A nanobody against peptide-methionine (R)-S-oxide reductase

The target was a peptide-methionine (R)-S-oxide reductase from Alphaproteobacteria, a type of enzyme that repairs oxidized methionine in proteins. The site consisted mostly of loops, with contributions from strands and a helix. The binder was a nanobody of 121 residues that approached this surface with its three complementarity-determining regions (CDRs). Nothing here was measured: every structure and every effect on binding is a computed prediction.

Target sequence: MNKNLTPEQKHILHEKGTEPSGSSPLNYEKRKGDYYCVGCGTKLFESNRKYESGTGWPSFFEELPNVFETKIDNSIGSPRTEYHCKKCGGHHGHIFDDGPKPTGKRYCNNGLCLVFVAKK

Starting nanobody: DVQLQESGGGSVQAGGSLTLSCTASGLVFFINSMGWYRQAPGKERELIATIFYNGRTEYKDSVQGRFIITRDNTGDNTKSTVTLQMNRLKPEDTAVYYCNTKWGPDREETWGQGTRVTVSS

The two are predicted to dock like this:
């Protein structure tokens, strides 16, 4: 586990928080590169799976294999699919079925949970 | 939740202008987009203008160039206000205008109560 997490990052990773819409600079990140878990450094997404969802959270239509575990979020209202890093257990966000082809999925990720590393 | 308060409707002669306002309150940090729909008598409600979290705007062709949606990004962070400036109004713009917001990761929707706009020839 990364020992230099900010209080905001800890809140999201450990307490299932949600950052404000539009707050992450990753909403505007368009370079080729990879996205890693801020908690443990696991590579989670590649930039060619990222897209603009119009929601204000970094959005991906596909993860790398075996990097997340999911849980049904049975809090108030309709069930949602929560996902978290398989290695460290840190919360990342929720999966929705309103995403683009080819998967139809939207991985709605808190940007505070990610570190982007640009590819040359 | 997000709540919406609309204002600014009324009657105007063709060629005139009106400004509509919509103020969102509640979980405003989670807003994806705010926009305006309108519904003329006997017609379906139609989306006419949207402003997204990043400031990008989209317009229906029939209002492009005449209507301008803007967001007030100043002041109170517990509220978010969008304005629709409607210029060179035509009788066919007569409708009830509804503010709409999508919010949260789930893309929940909240609708305003509607504001009547009448454009006479």
């Amino acid at each position: 586990m990364n020992k230099n997490l900010t209080p905001e990052q800890k809140h999201i990773l450990h307490e299932k928080g949600t950052e404000p819409s539009g707050s992450s600079p990753l909403n505007y990140e368009k370079r080729k590169g990879d996205y890693y878990c801020v908690g443990c450094g696991t590579k989670l997404f590649e930039s060619n799976r990222k897209y603009e969802s119009g929601t204000g959270w970094p959005s991906f239509f596909e993860e790398l294999p075996n990097v997340f575990e999911t849980k049904i979020d049975n809090s108030i209202g309709s069930p949602r699919t929560e996902y978290h890093c398989k290695k460290c257990g840190g919360h990342h966000g929720h999966i929705f079925d309103d995403g683009p082809k080819p998967t139809g999925k939207r991985y709605c990720n808190n940007g505070l949970c990610l570190v982007f590393v640009a590819k040359k | 939740d997000v709540q919406l308060q609309e204002s600014g409707g009324g009657s105007v002669q063709a060629g005139g202008s009106l400004t509509l306002s919509c103020t969102a309150s509640g979980l405003v940090f989670f807003i994806n987009s705010m926009g305006w729909y309108r519904q003329a008598p006997g017609k379906e409600r139609e989306l006419i203008a949207t402003i997204f979290y990043n400031g990008r705007t989209e317009y229906k062709d029939s209002v492009q160039g005449r209507f301008i949606i803007t967001r007030d990004n100043t002041g109170d962070n517990t509220k978010s206000t969008v304005t629709l400036q409607m210029n060179r109004l035509k009788p066919e713009d007569t409708a009830v205008y509804y503010c709409n917001t999508k919010w949260g990761p789930d893309r929940e929707e909240t609708w305003g109560q509607g504001t009547r706009v009448t454009v006479s020839s």

Residues are numbered sequentially along each chain, without an antibody numbering scheme. All substitutions were in the nanobody, and residues of the enzyme are marked as the target's. Each variant was built on, and compared with, the best design up to that point, called the template.

1. The F30->R variant was predicted to bind the target worse. In the template, F30 of CDR1 lay against target P20 and W57, whose rings offer a largely nonpolar surface. With arginine there, the complex could not be modelled reliably. A flexible, charged side chain was presumably a poor replacement for the phenyl ring, and the starting design remained the template.

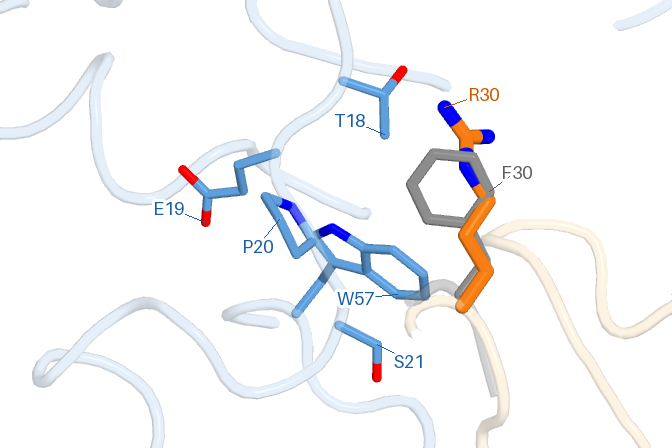
F30->R near target T18, E19, P20, S21 and W57, with the old side chain in gray, the new one in orange and the target's residues in blue. Dashes in these pictures mark polar contacts in a single prediction; the text follows the consensus of the predictions, so the two can differ.

2. The I31->T + Y53->L variant's predicted affinity fell sharply. I31 of CDR1 had hydrogen-bonded to target S21 through its backbone. Y53 of CDR2 had rested against target G22, N27, E52, G54, T55 and G56 and formed a hydrogen bond with E52. No dependable binding geometry emerged for the variant. Threonine could in principle keep a backbone bond, whereas leucine has neither a flat ring nor a hydroxyl, so suspicion fell on position 53, although the two effects were not separated.

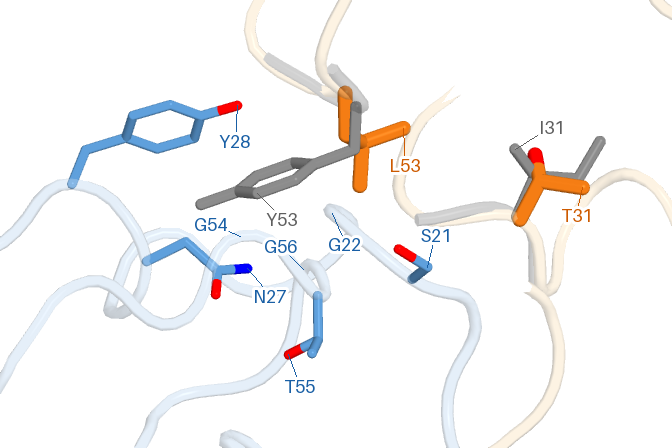
I31->T + Y53->L, laid onto the template's pose, with target S21, G22, N27, Y28 and G54 to G56.

3. With F30->K, affinity for the target was expected to drop steeply. Lysine, like arginine, brought a positive charge to the place where phenylalanine had met target P20 and W57, and again the nanobody's position was uncertain. Together the two results suggested that this patch favored a ring over a long cationic chain.

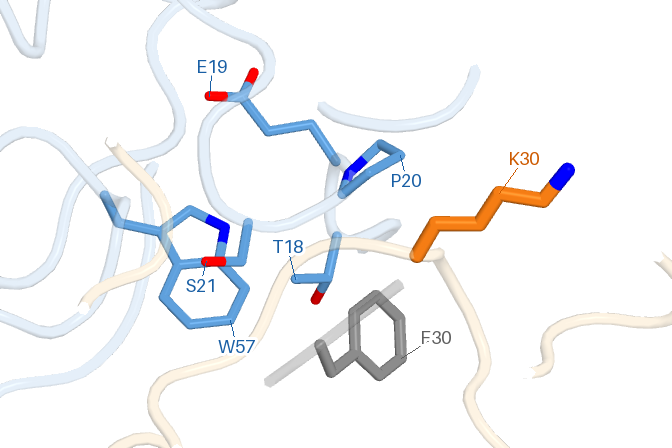
F30->K, laid onto the template's pose, beside target T18 to S21 and W57.

4. The R107->G variant was predicted to bind much more weakly. R107 of CDR3 had formed a salt bridge with target D98, hydrogen-bonded to the backbone of target S53 and leaned against target T55. It also lay near the like charge of target R106. Glycine removed the whole side chain, and no trustworthy complex was obtained. The arginine's favorable contacts apparently outweighed any repulsion, though added loop flexibility may also have contributed.

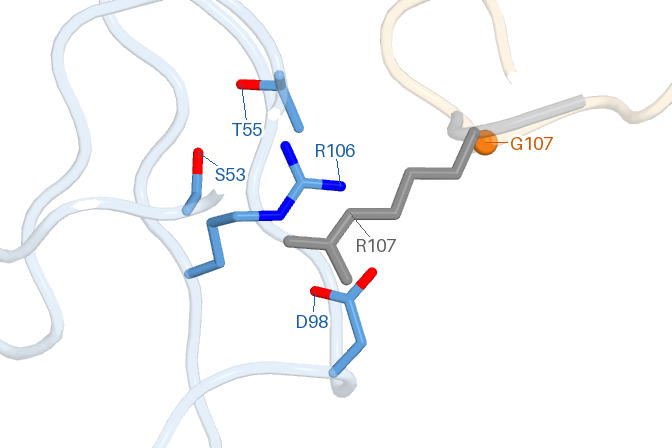
R107->G, laid onto the template's pose, with target S53, T55, D98 and R106.

5. The Y53->Q variant's computed affinity decreased greatly, and its placement on the target was unresolved. Glutamine can donate a hydrogen bond, as the tyrosine did to target E52, but it has no broad aromatic face. Glycines such as target G22, G54 and G56 leave the backbone exposed, and a flat ring probably covered that surface better than a flexible amide could.

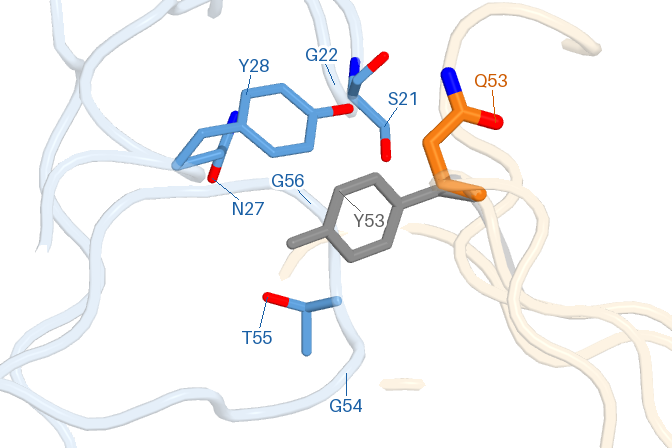
Y53->Q, laid onto the template's pose, among target S21, G22, N27, Y28 and G54 to G56.

6. In the event of Y53->R + D106->N, the prediction was a large loss of affinity. D106 of CDR3 had touched target R80 and F96 and formed a salt bridge with R80, which neutral asparagine cannot make. Arginine at 53 might have paired with target E52, but it lacked the tyrosine's ring. The variant had no reliable bound model, and the loss could not be assigned to either substitution alone.

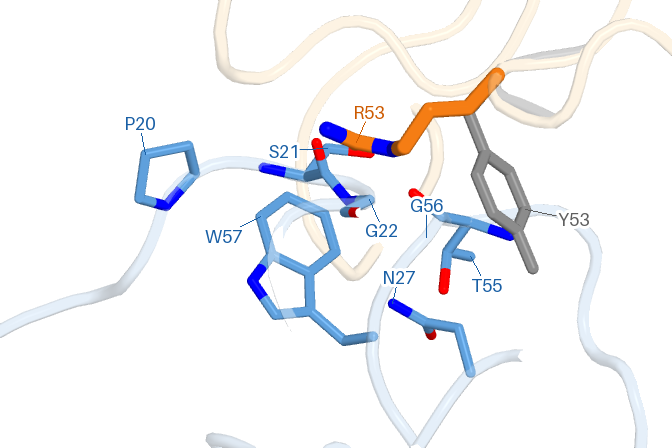
Y53->R, laid onto the template's pose, with target P20 to G22, N27 and T55 to W57.

7. The F30->Y variant was predicted to bind the target far better. Tyrosine kept the phenylalanine's contacts with target P20 and W57, reached target T18 as well, and formed a hydrogen bond to the T18 backbone. The gain most likely came from the added hydroxyl, which supplied a polar anchor while the ring stayed on its nonpolar patch. This variant became the template.

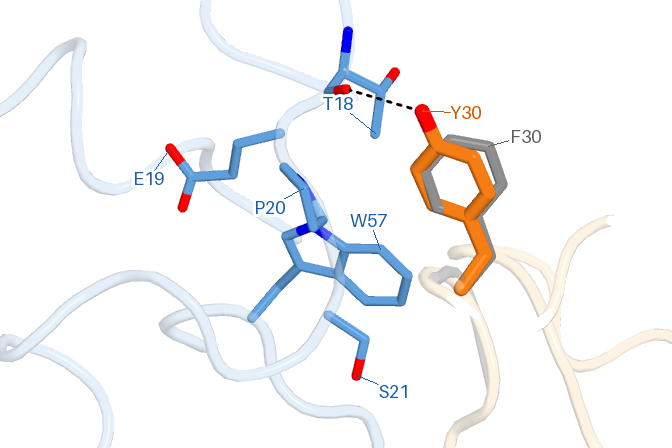
F30->Y with target T18, E19, P20, S21 and W57.

8. The F29->Y + Y53->H variant's predicted affinity declined steeply, and the binding arrangement became uncertain. In the new template, F29 of CDR1 engaged the target only through a backbone-to-backbone hydrogen bond with S21, so an extra hydroxyl had no obvious contact to improve. Histidine at 53 kept a ring, but a shorter one that might not have spanned the glycine-rich surface and reached target E52. This pair alone did not show which change mattered.

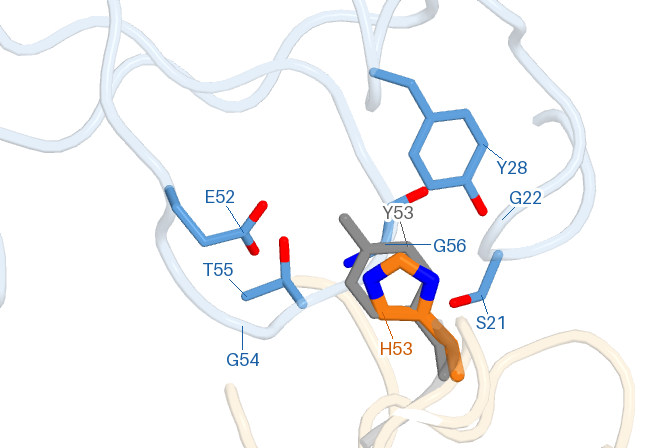
Y53->H with target S21, G22, Y28, E52 and G54 to G56.

9. With N32->R + P105->Q, affinity was expected to decrease greatly. N32 of CDR1 had sat against target T55 and hydrogen-bonded to its backbone. P105 of CDR3 had nestled against target W57 and F96, with a backbone hydrogen bond to target R106. The variant could not be placed with confidence. Arginine may have been too large beside T55, or glutamine too polar and flexible for the aromatic patch, or both.

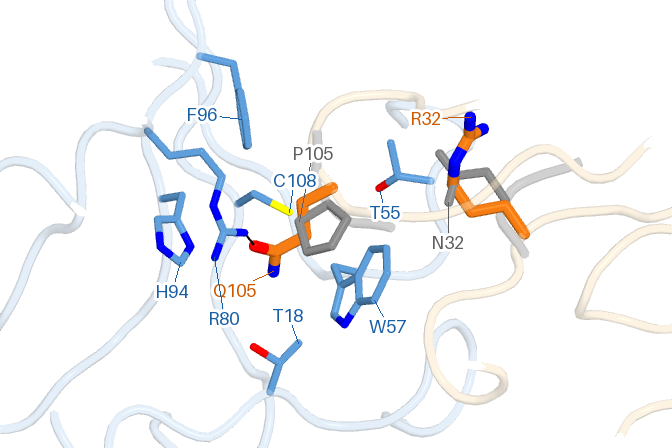
N32->R + P105->Q with target T18, T55, W57, R80, H94, F96 and C108.

10. The Y53->P variant was predicted to bind far worse, with no well-defined complex. Proline can neither extend across target G54 to G56 nor offer a side-chain hydrogen bond to target E52. It also restricts the backbone and might have distorted CDR2.

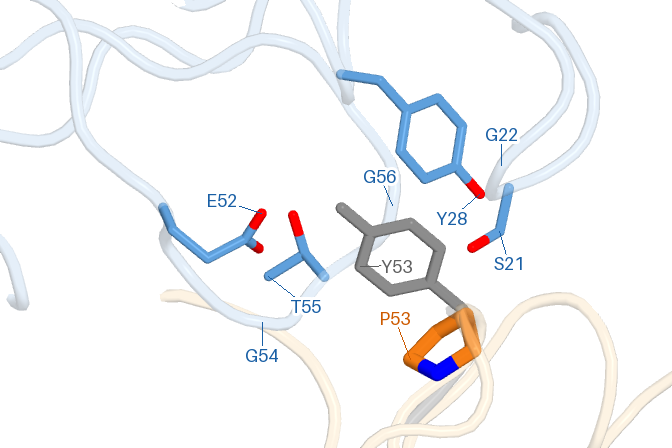
Y53->P, laid onto the template's pose, near target S21, G22, Y28, E52 and G54 to G56.

11. The F29->S variant's predicted affinity increased. Serine kept the backbone-to-backbone hydrogen bond with target S21 and added no new contact, so the contacts did not explain the gain. The phenyl ring had touched target P20 in the starting design but no longer did so in the template, and shedding an idle hydrophobic group may have helped. The variant, carrying S29 and Y30, became the template.

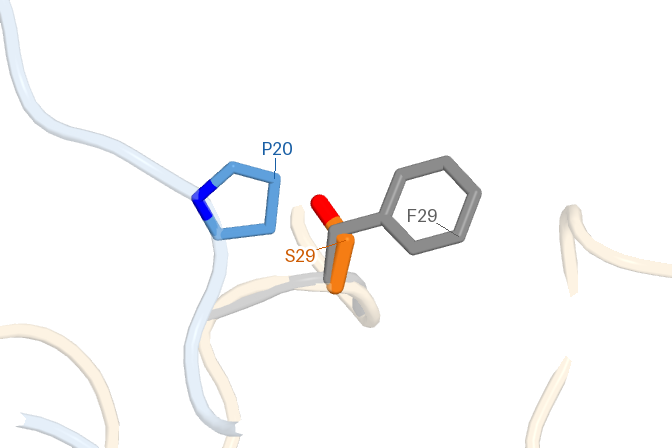
F29->S beside target P20.

12. In the event of R107->S, the models pointed to lower affinity. Serine only grazed target T55 and R106, and both the salt bridge to target D98 and the hydrogen bond to the target S53 backbone disappeared. As with glycine, removing the charge near target R106 did not appear to repay the loss of arginine's reach and pairing.

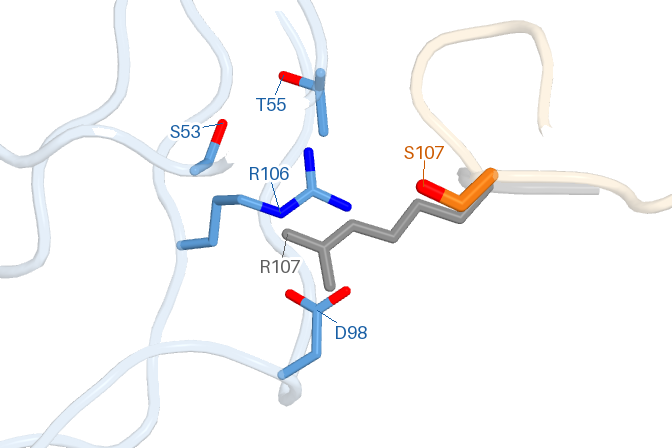
R107->S with target S53, T55, D98 and R106.

13. The N32->M + N54->Y variant was predicted to bind much less well. In this template, N32 touched target T55 without its earlier hydrogen bond, and N54 of CDR2 lay against target Y28. Both replacements were larger and more hydrophobic, and no credible bound arrangement was found. Crowding was a plausible cause, but it could not be traced to one position.

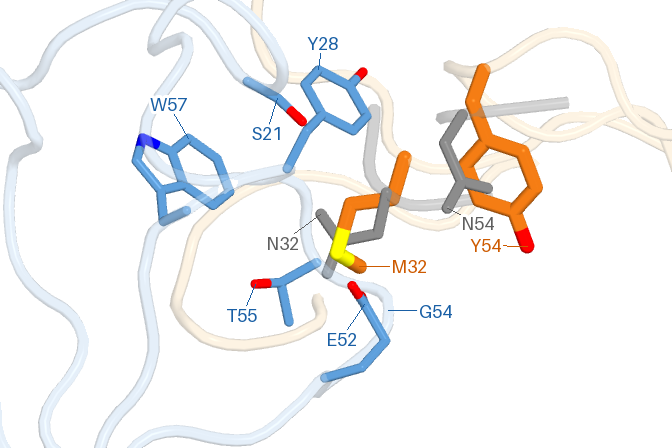
N32->M + N54->Y with target S21, Y28, E52, G54, T55 and W57.

14. The Y53->N + R107->N variant's computed affinity dropped sharply, and its position on the target was undetermined. Asparagine was probably too short to reproduce either the tyrosine's coverage and bond to target E52 or the arginine's reach to target S53 and D98, and it had no charge for a salt bridge. Each position had already suffered from single substitutions, so both may have contributed.

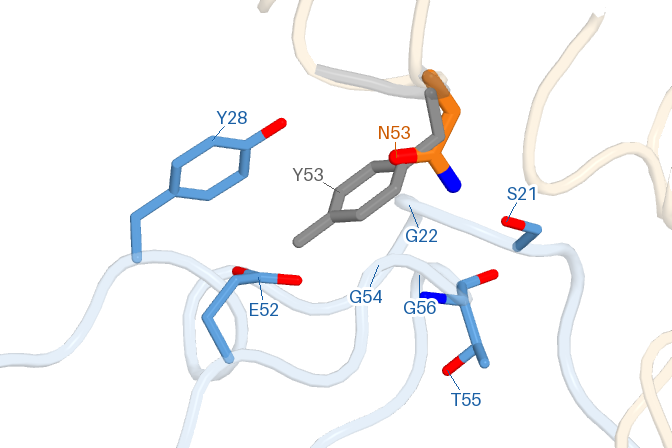
Y53->N, laid onto the template's pose, with target S21, G22, Y28, E52 and G54 to G56.

15. With D106->Y, affinity was expected to fall a long way. By this stage D106 touched target R80 and F96 but no longer formed its salt bridge. Tyrosine kept both neighbors and also reached target I76 and H94. The wider contact gave no direct explanation for the loss, although a bulky ring may have been awkward to accommodate at this point in CDR3.

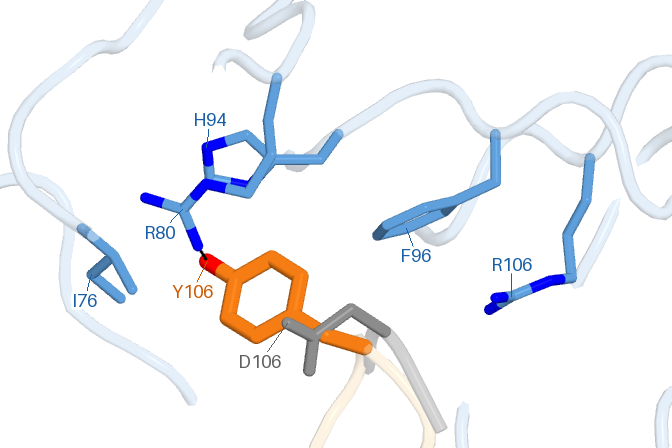
D106->Y with target I76, R80, H94, F96 and R106.

16. The P105->Y variant was predicted to bind the target far worse. Tyrosine preserved the contacts with target W57 and F96 and the backbone bond to target R106. It also touched target T18 and C108 and hydrogen-bonded to target N110. However, the nanobody's Y30 lost its hydrogen bond to the target T18 backbone. The new ring seemed to compete with Y30 for that corner of the site, and the loop may also have missed proline's rigidity.

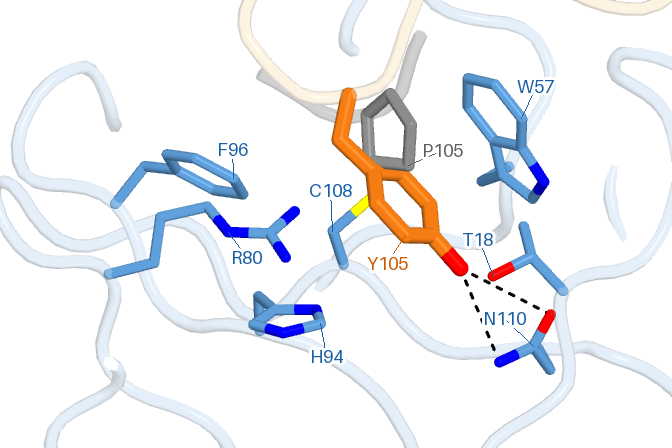
P105->Y with target T18, W57, R80, H94, F96, C108 and N110.

17. The Y53->H variant's predicted affinity decreased greatly, and no convincing complex resulted. Histidine was therefore damaging even without the accompanying F29->Y tried earlier. An aromatic ring alone was evidently insufficient: the tyrosine's size and its hydrogen bond to target E52 probably both mattered.

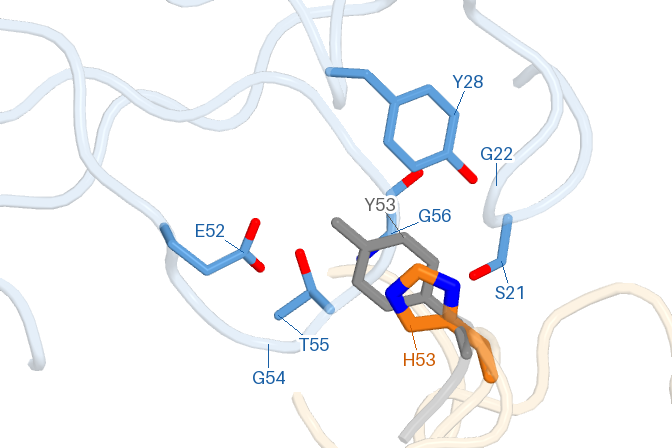
Y53->H among target S21, G22, Y28, E52 and G54 to G56.

18. In the event of N32->S + D106->S, affinity was predicted to increase. S32 stayed against target T55 and restored the hydrogen bond to its backbone that N32 had lost. S106 gave up contact with target R80 but kept target F96, and the neighboring nanobody residue P105 gained contact with target C108. Smaller side chains may have let the loops settle closer, although neither substitution was tested alone. Both were kept.

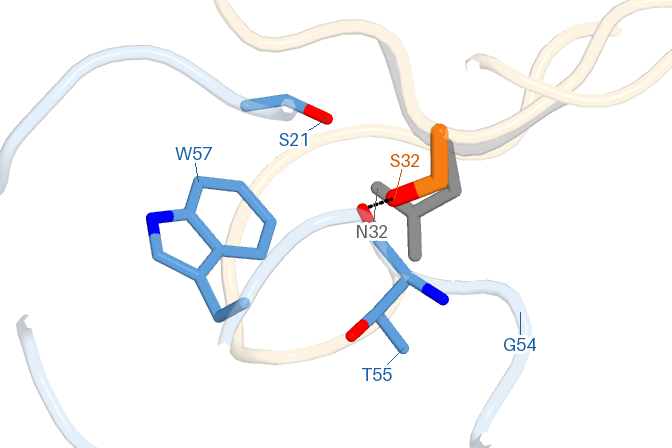
N32->S with target S21, G54, T55 and W57.

The best design overall carried F29->S + F30->Y + N32->S + D106->S. It was predicted to bind far better than the starting nanobody, and its interface was modelled with confidence.

Final nanobody: DVQLQESGGGSVQAGGSLTLSCTASGLVSYISSMGWYRQAPGKERELIATIFYNGRTEYKDSVQGRFIITRDNTGDNTKSTVTLQMNRLKPEDTAVYYCNTKWGPSREETWGQGTRVTVSS

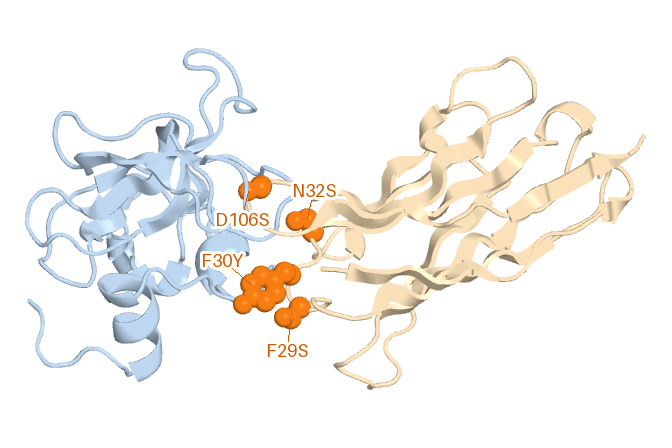
The whole final complex, with the target in pale blue, the nanobody in pale orange and the side chains that differ from the start as orange spheres.

The predictions favored an interface carried by four nanobody residues. Position 30 called for tyrosine, with its ring on target P20 and W57 and a hydrogen bond to the target T18 backbone. Position 53 also called for tyrosine, spread over the glycine-rich loops and bonded to target E52. Position 105 suited a compact proline against target W57 and F96, and position 107 an arginine long enough to reach target D98 and the target S53 backbone. Around these, the models favored serine at 29, where the backbone bonded to target S21 as it also did at 31, and serines at 32 and 106 as a pair.

The changes to avoid, on the same predictions, were a positive charge at 30, any of the tested replacements for Y53, a short side chain at 107, and tyrosine at 105 or 106. Larger residues at 32 and 54 were also suspect, though they were tried only in combinations. Extra contact was no guarantee of better predicted binding, particularly when it cost an existing hydrogen bond.